# Fitting a nanobody to a sigma factor

The target is an RNA polymerase sigma-70 factor of the ECF subfamily from *Algoriphagus boseongensis*, possibly just one domain of it. Sigma factors guide bacterial RNA polymerase to promoters.

The target's sequence: MDSMQQKDDQYYLEQTRKGDLQAFSVLVGKYEKMVFTLCLRMLKIREEAEEAAQDSFIKVYQHLSSFKGDSKFSTWLYKITYHECLGKLRKKKIHFELNEEITPEDENHIHWENGLEILVKEEREKAIRKAIESLSSNEAAVITLFYMDELSIKEISAITSLSESNIKVVLHRGRKNLTKTLLDLSEKKLVDIK

The site is almost entirely helical. It mixes hydrophobic target residues (L21, F24, V28, F36, F57, I58, Y61) with polar ones (Q22, S25, Q54, Q62) and acidic ones (E32, E50, D55).

The binder is a 121-residue nanobody that starts as: QVQLQESGGGLVQAGGSLRLSCAASRSINGFLSMNWYRQPPGMQRELVATIFSNDSIDYADSVKGRFTISRDRARNTVYLQMNSLKPEDTGVYYCNALRLRRDDSPSLLYWGQGTQVTVSS

The predicted pose of the binder on its target:
């Protein structure tokens, strides 16, 4: 990936290792929206997502010496973030499993889309958010990493530990499910997945 | 908007102690970190101590074992207890907070105005 962001990251990482919190604040400012979005889509609760995002940046700062540069800084950051979110999901899942990937069945005959066309614009935004929320945490993570930060399937595999084959299936199914919902809404422009 | 107010600076003899306070105008539970910096005369500002929202703490090597950062969440205040002070600890001490952008705020970093610490031999 040929990104100016990778080159800028190296400079600010070096300054942060010297204890420069201003340099760290630049890295935080650059990635906080993506980190928060990933947390929110995995955890679904804003307060928990805020805590996970904070904990992710704290962990990055405190373990910066462990970052060897084998990958982009963003990949390493997102891996930390993904695992922070999984940890919070485990703590919430008392004795219940998150059932082996409860992917909404595509054959659901109740169509939310009809309600959206009747409702005004605020209800459309809620329905799009609800469609994203129906994804499992892994589906939400894969779709978010692929479409918002343009990560390769290989990079997503490194972050999530899912096989590339599984990632391709998740992308196909998630894209199909979201497209079905949005076609019924007639408003694809509002999709965060882009 | 976050306002930070430092207090507790002053003149002290070498070997003495001071306790700095930094009161925040908003709940400090939402901050990623609160930090103490110092600026020695004629030198650049340097990080001294950090306390993170998860209660982990980091110190500059030059102050480890002598300085203690702590927090009172109920009073929205962070403290720096400075013991065994040396003349090289002289400088203006600044409180600083780093938070994630949660609204339309233009800044992630907030600075206090500083408090003078002078350590005489």
């Amino acid at each position: 990936m040929d990104s100016m962001q990778q080159k800028d990251d190296q400079y600010y990482l070096e300054q942060t290792r010297k204890g420069d919190l201003q340099a760290f604040s630049v890295l935080v400012g650059k990635y906080e929206k993506m980190v928060f979005t990933l947390c929110l889509r995995m955890l679904k609760i804003r307060e928990e997502a805020e805590e996970a995002a904070q904990d992710s940046f704290i962990k990055v700062y405190q373990h910066l010496s462990s970052f060897k540069g084998d990958s982009k800084f963003s990949t390493w950051l997102y891996k930390i973030t993904y695992h922070e979110c999984l940890g919070k999901l485990r703590k919430k899942k008392i004795h219940f499993e998150l059932n082996e990937e409860i992917t909404p069945e595509d054959e659901n005959h109740i169509h939310w889309e009809n309600g959206l066309e009747i409702l005004v614009k605020e209800e459309r935004e809620k329905a799009i958010r609800k469609a994203i929320e129906s994804l499992s945490s892994n589906e939400a993570a894969v779709i978010t990493l692929f479409y918002m930060d343009e990560l390769s399937i290989k990079e997503i595999s490194a972050i999530t530990s899912l096989s590339e084959s599984n990632i391709k299936v998740v992308l196909h199914r998630g894209r199909k499910n979201l497209t079905k919902t949005l076609l019924d809404l007639s408003e694809k422009k509002l999709v965060d997945i882009k | 908007q976050v306002q930070l107010q430092e207090s507790g600076g002053g003149l002290v003899q070498a070997g003495g102690s001071l306790r700095l306070s930094c009161a925040a105008s908003r709940s400090i539970n939402g901050f990623l970190s609160m930090n103490w910096y110092r600026q020695p005369p004629g030198m650049q500002r340097e990080l001294v101590a950090t306390i993170f929202s998860n209660d982990s703490i980091d110190y500059a090597d030059s102050v480890k074992g002598r300085f203690t950062i702590s927090r009172d969440r109920a009073r929205n205040t962070v403290y720096l207890q400075m013991n065994s002070l040396k003349p090289e600890d002289t400088g203006v001490y600044y409180c600083n907070a780093l938070r994630l952008r949660r609204d339309d705020s233009p800044s992630l970093l907030y600075w206090g105005q500083g408090t003078q610490v002078t350590v005489s031999s």

Numbering runs sequentially along each chain, not by an antibody scheme. Every structure and binding effect here is computed, not measured. Each mutant is built on the running best and compared with it.

## 1. R102K

Is R102K, in CDR3, an improvement over the running best? No, predicted binding is on par. The binder's R102 forms a salt bridge with target E50, whereas lysine keeps the positive charge but finds no lasting partner. That bridge appears dispensable, and the starting design stays.

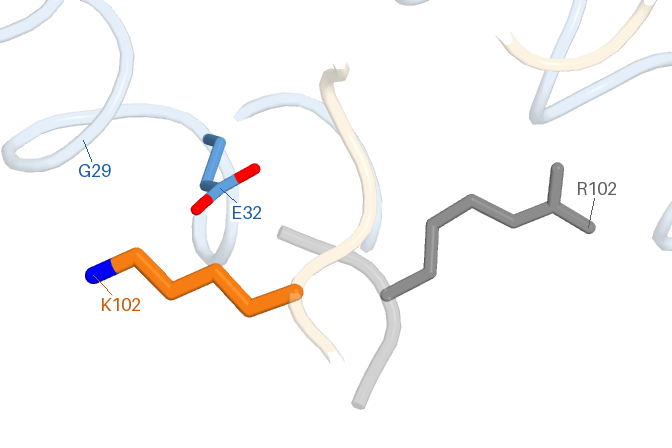
R102K near target G29 and E32, with the old binder overlaid on the new pose: old side chain gray, new one orange, target residues blue. In every panel, a dashed line is a polar contact in that particular model; the description keeps to bonds found in a majority of the models.

## 2. F52P

True or false: would F52P, in CDR2, boost affinity? False; predicted affinity drops sharply. The binder's F52 lies against target I58, Y61 and Q62, and with proline there is no reliable docked arrangement. Proline probably fails to cover that surface and may also distort the binder's backbone.

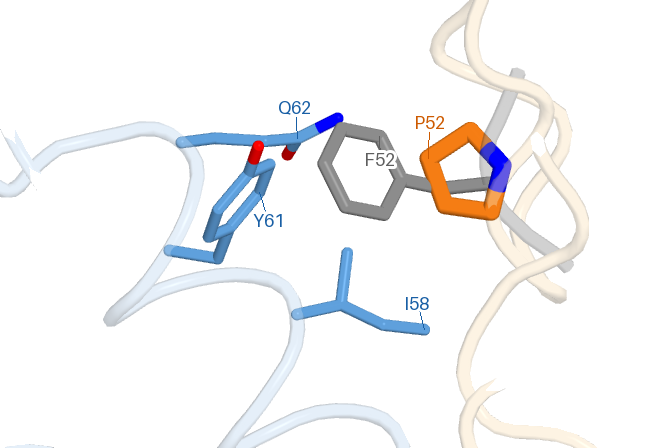
F52P with target I58, Y61 and Q62.

## 3. R102D

What happens to binding with R102D? It likely goes down a long way. The arginine paired with target E50 becomes an acid, and the complex can no longer be modelled with confidence. Since lysine loses the same bridge harmlessly, the likelier problem is a negative charge near the target's glutamates.

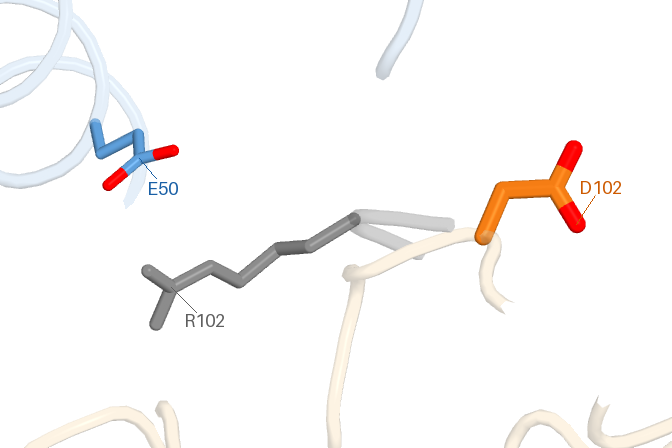
R102D overlaid on the earlier design's pose, with target E50.

## 4. L32N/L108I

What is L32N/L108I likely to do to binding? It is predicted to diminish it greatly. The binder's L32, in CDR1, nestles against target Q54, F57 and I58, while L108, in CDR3, meets target V28. The mutant's placement is uncertain. A polar amide on a greasy patch is the natural suspect, but this pair cannot separate the two substitutions.

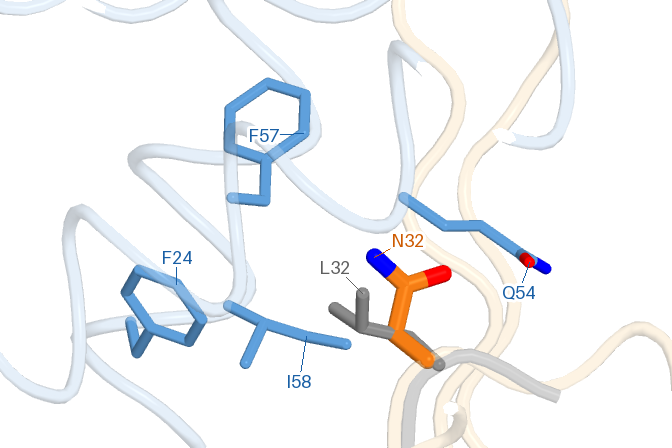
L32N overlaid on the earlier design's pose, with target F24, Q54, F57 and I58.

## 5. N54I

Does binding rise after N54I, in CDR2? No, it is predicted to fall. The binder's N54 rests on target I58, so isoleucine might seem a good match, yet it yields no dependable pose. The contacts do not explain this; the loop may need asparagine's backbone flexibility.

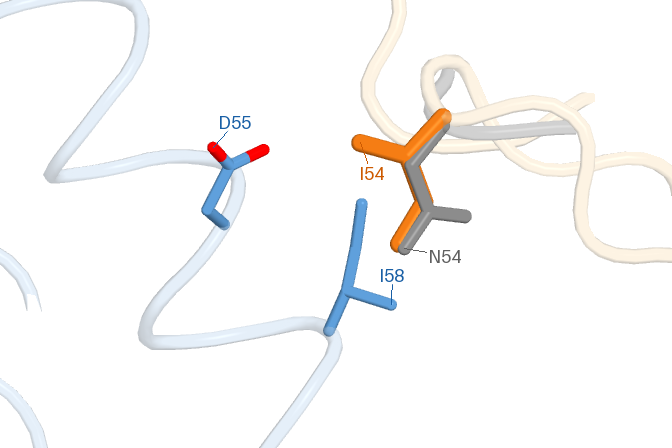
N54I with target D55 and I58.

## 6. R101F/L108K

Does R101F/L108K, both in CDR3, improve on the running best? No, it is predicted to be about equal. Phenylalanine trades R101's salt bridge with target E32 for side-chain packing and keeps the backbone hydrogen bond to it. K108 lets go of target V28, while the binder's S107 gains hydrogen bonds to target G29 and E32. Gains and losses may cancel, and neither substitution is kept.

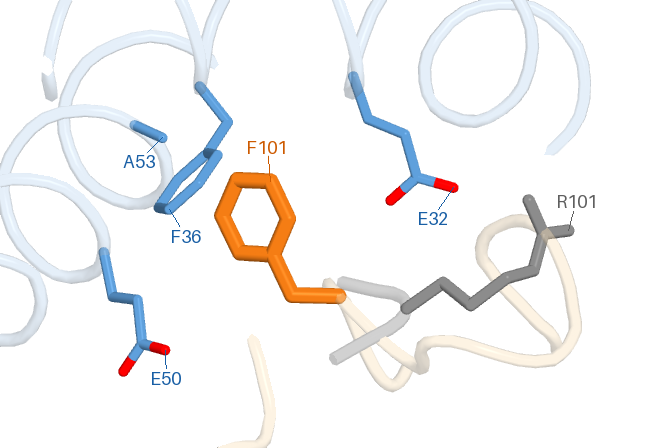
R101F with target E32, F36, E50 and A53.

## 7. L98H

True or false: would L98H, in CDR3, raise affinity? False; predicted affinity stays level. Leucine touches target F24 and S25, while histidine shifts to S25 and V28. Elsewhere the binder loses F52's contact with target Q62, R101's salt bridge and L108's contact with target V28. The ring seems to be accommodated, without benefit.

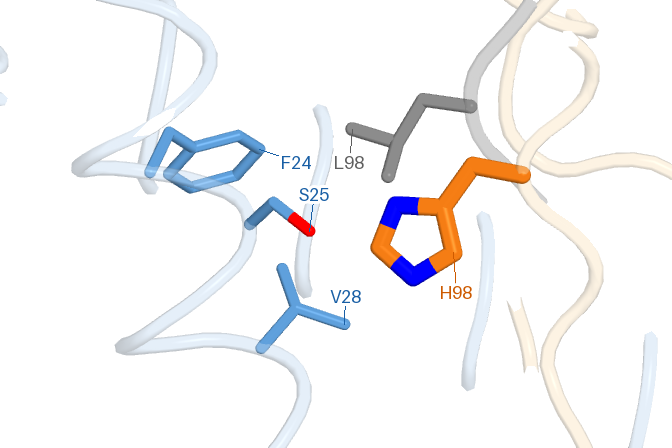
L98H with target F24, S25 and V28.

## 8. L32S

What happens to binding with L32S? It is expected to fall steeply. Serine is too small and polar to replace leucine against target Q54, F57 and I58, which probably explains why no trustworthy pose emerges. This single substitution shows that position 32 matters and strengthens the suspicion about L32N.

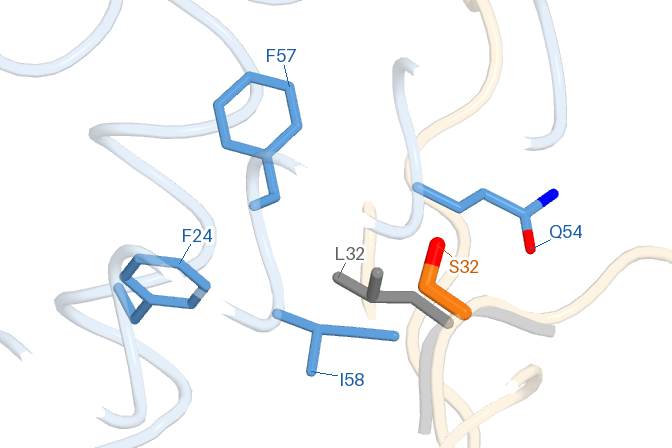
L32S with target F24, Q54, F57 and I58.

## 9. N35K/S56H

What is N35K/S56H likely to do to binding? The prediction is a large loss. The binder's N35, in CDR1, sits against target L21, and S56, in CDR2, hydrogen-bonds to target Q62. With both enlarged, the binder has no well-defined position. A charge beside L21 or crowding near Q62 could be responsible.

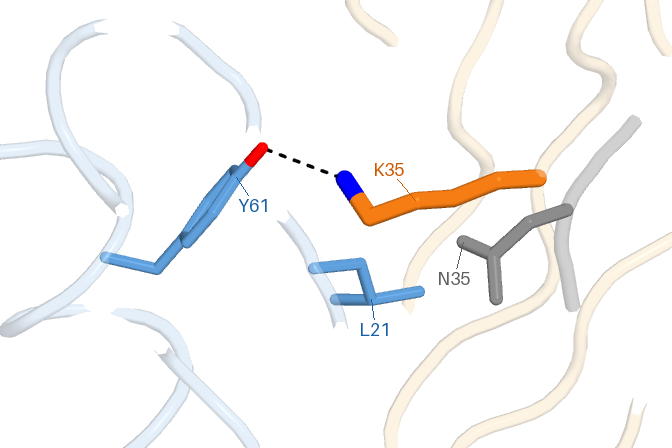
N35K with target L21 and Y61.

## 10. L100F

Does binding rise after L100F, in CDR3? Yes, it is predicted to rise. Phenylalanine keeps leucine's contacts with target A53, Q54 and F57 and also reaches E32 and E50. Two backbone hydrogen bonds go, from binder G30 to target Q54 and from binder R101 to target E32, but the ring's broader coverage apparently outweighs them. This mutant becomes the running best.

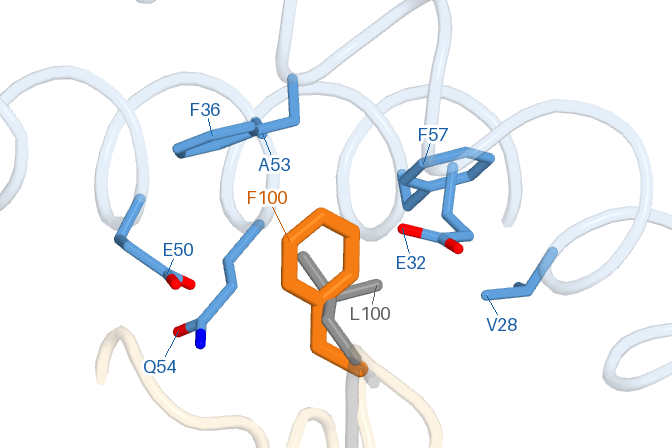
L100F with target V28, E32, F36, E50, A53, Q54 and F57.

## 11. D58N

Is D58N, in CDR2, an improvement over the running best? Yes, a predicted improvement. Both aspartate and asparagine only graze target Y61, so the contacts offer no explanation. Shedding a negative charge may help near a site that carries several acids. D58N is carried forward with L100F.

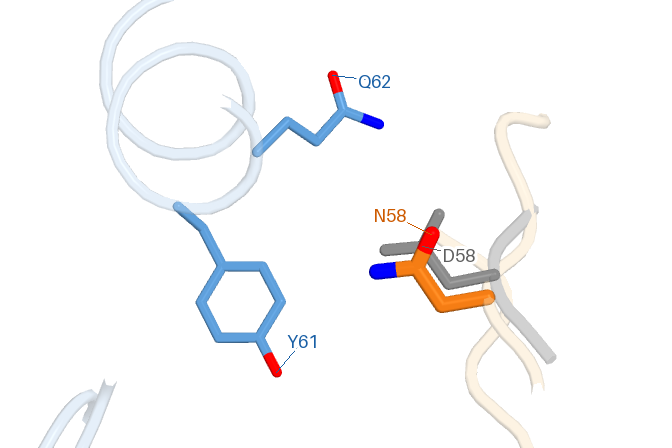
D58N with target Y61 and Q62.

## 12. S56T

True or false: would S56T strengthen binding? False; modelled affinity holds steady. Threonine leans on target Q62 instead of hydrogen-bonding to it. The binder's F100 gains contact with target F36, while R101 loses both F36 and its salt bridge to target E32. Serine's hydrogen bond looks optional, and the running best is unchanged.

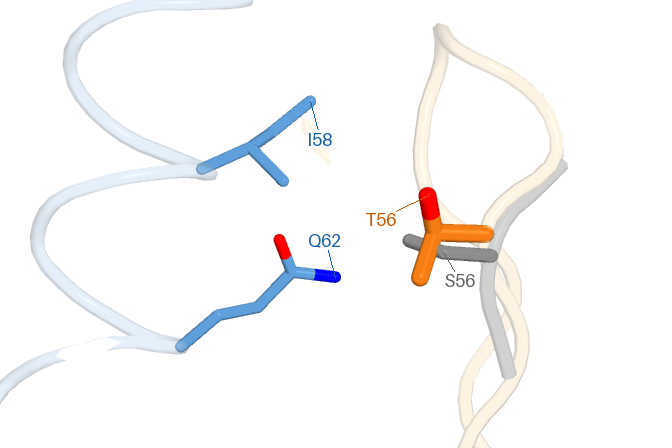
S56T with target I58 and Q62.

## 13. S56T/R101L

What happens to binding with S56T/R101L? It likely goes up. T56 now just brushes target Q62. L101 gives up arginine's salt bridge but fits against target E32 and F36 and forms a backbone hydrogen bond to E32. That glutamate also gains a backbone hydrogen bond from binder R102 and contact with binder L108.

Since S56T alone is neutral, R101L probably drives the gain, perhaps by letting CDR3 settle closer, though it is never tried alone. Both substitutions join the running best.

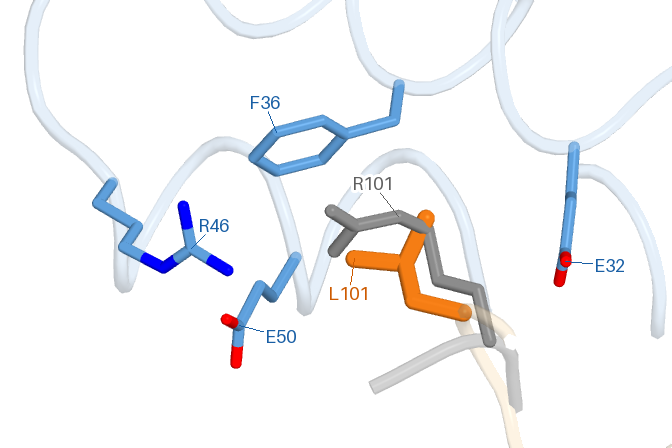
R101L with target E32, F36, R46 and E50.

## 14. G30P

What is G30P, in CDR1, likely to do to binding? Likely nothing. Glycine and proline alike make only glancing contact with target Q54. The backbone hydrogen bond here has already gone with L100F, so there seems little to lose. Glycine stays.

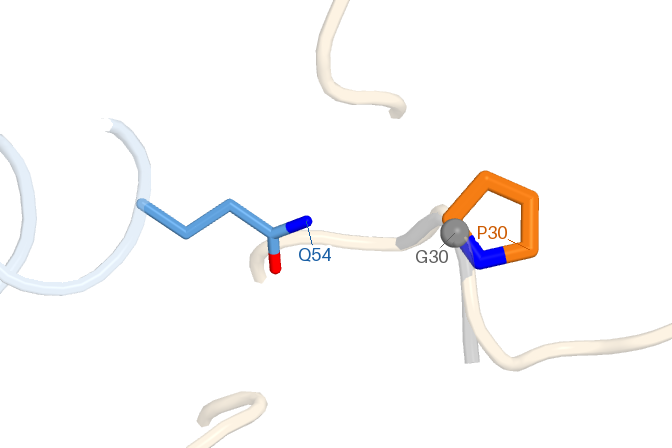
G30P with target Q54.

## 15. L109V

Does binding rise after L109V, in CDR3? No, it falls in the prediction. Leucine lies against target Q22 and S25, which the shorter valine hardly reaches, and the binder's L108 loses contact with target E32. Side-chain length seems to matter here, so leucine is retained.

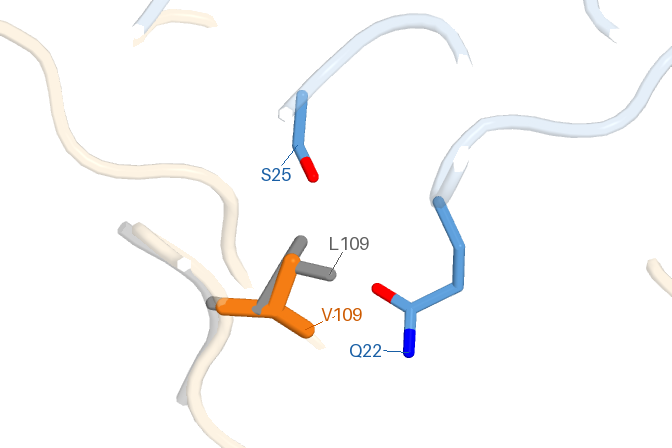
L109V with target Q22 and S25.

## What this target wants

The best design is S56T/D58N/L100F/R101L. It has a confidently modelled interface and is predicted to bind far better than the start.

Its sequence: QVQLQESGGGLVQAGGSLRLSCAASRSINGFLSMNWYRQPPGMQRELVATIFSNDTINYADSVKGRFTISRDRARNTVYLQMNSLKPEDTGVYYCNALRFLRDDSPSLLYWGQGTQVTVSS

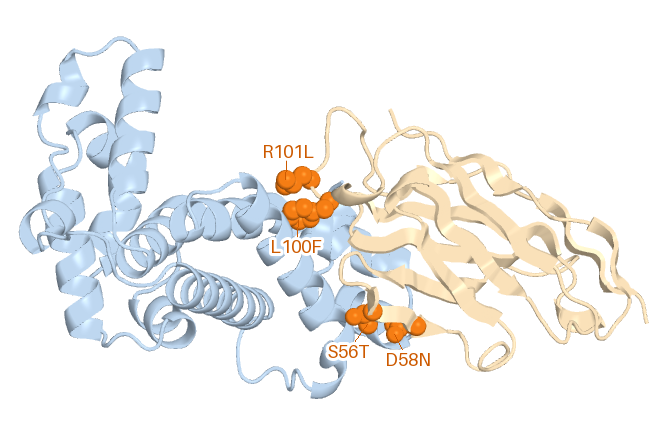
The final complex, target pale blue and binder pale orange, with side chains that differ from the start as orange spheres.

The predictions favor broad hydrophobic coverage. On the binder, that means leucine at 32 against target F24, V28, F57 and I58, an aromatic ring at 52 over target I58 and Y61, and phenylalanine at 100 between target F36 and F57. Binder position 109 prefers leucine's reach toward target Q22 and S25, while 98 accepts leucine or histidine.

Target E32 appears well served without a salt bridge, through backbone hydrogen bonds from binder positions 101 and 102 and packing from L101 and L108. The predictions also favor asparagine at binder positions 54 and 58, and tolerate serine or threonine at 56 and arginine or lysine at 102.

On the binder, they argue against a small polar residue at 32, proline at 52, isoleucine at 54, aspartate at 102, valine at 109, and the pairing of lysine at 35 with histidine at 56.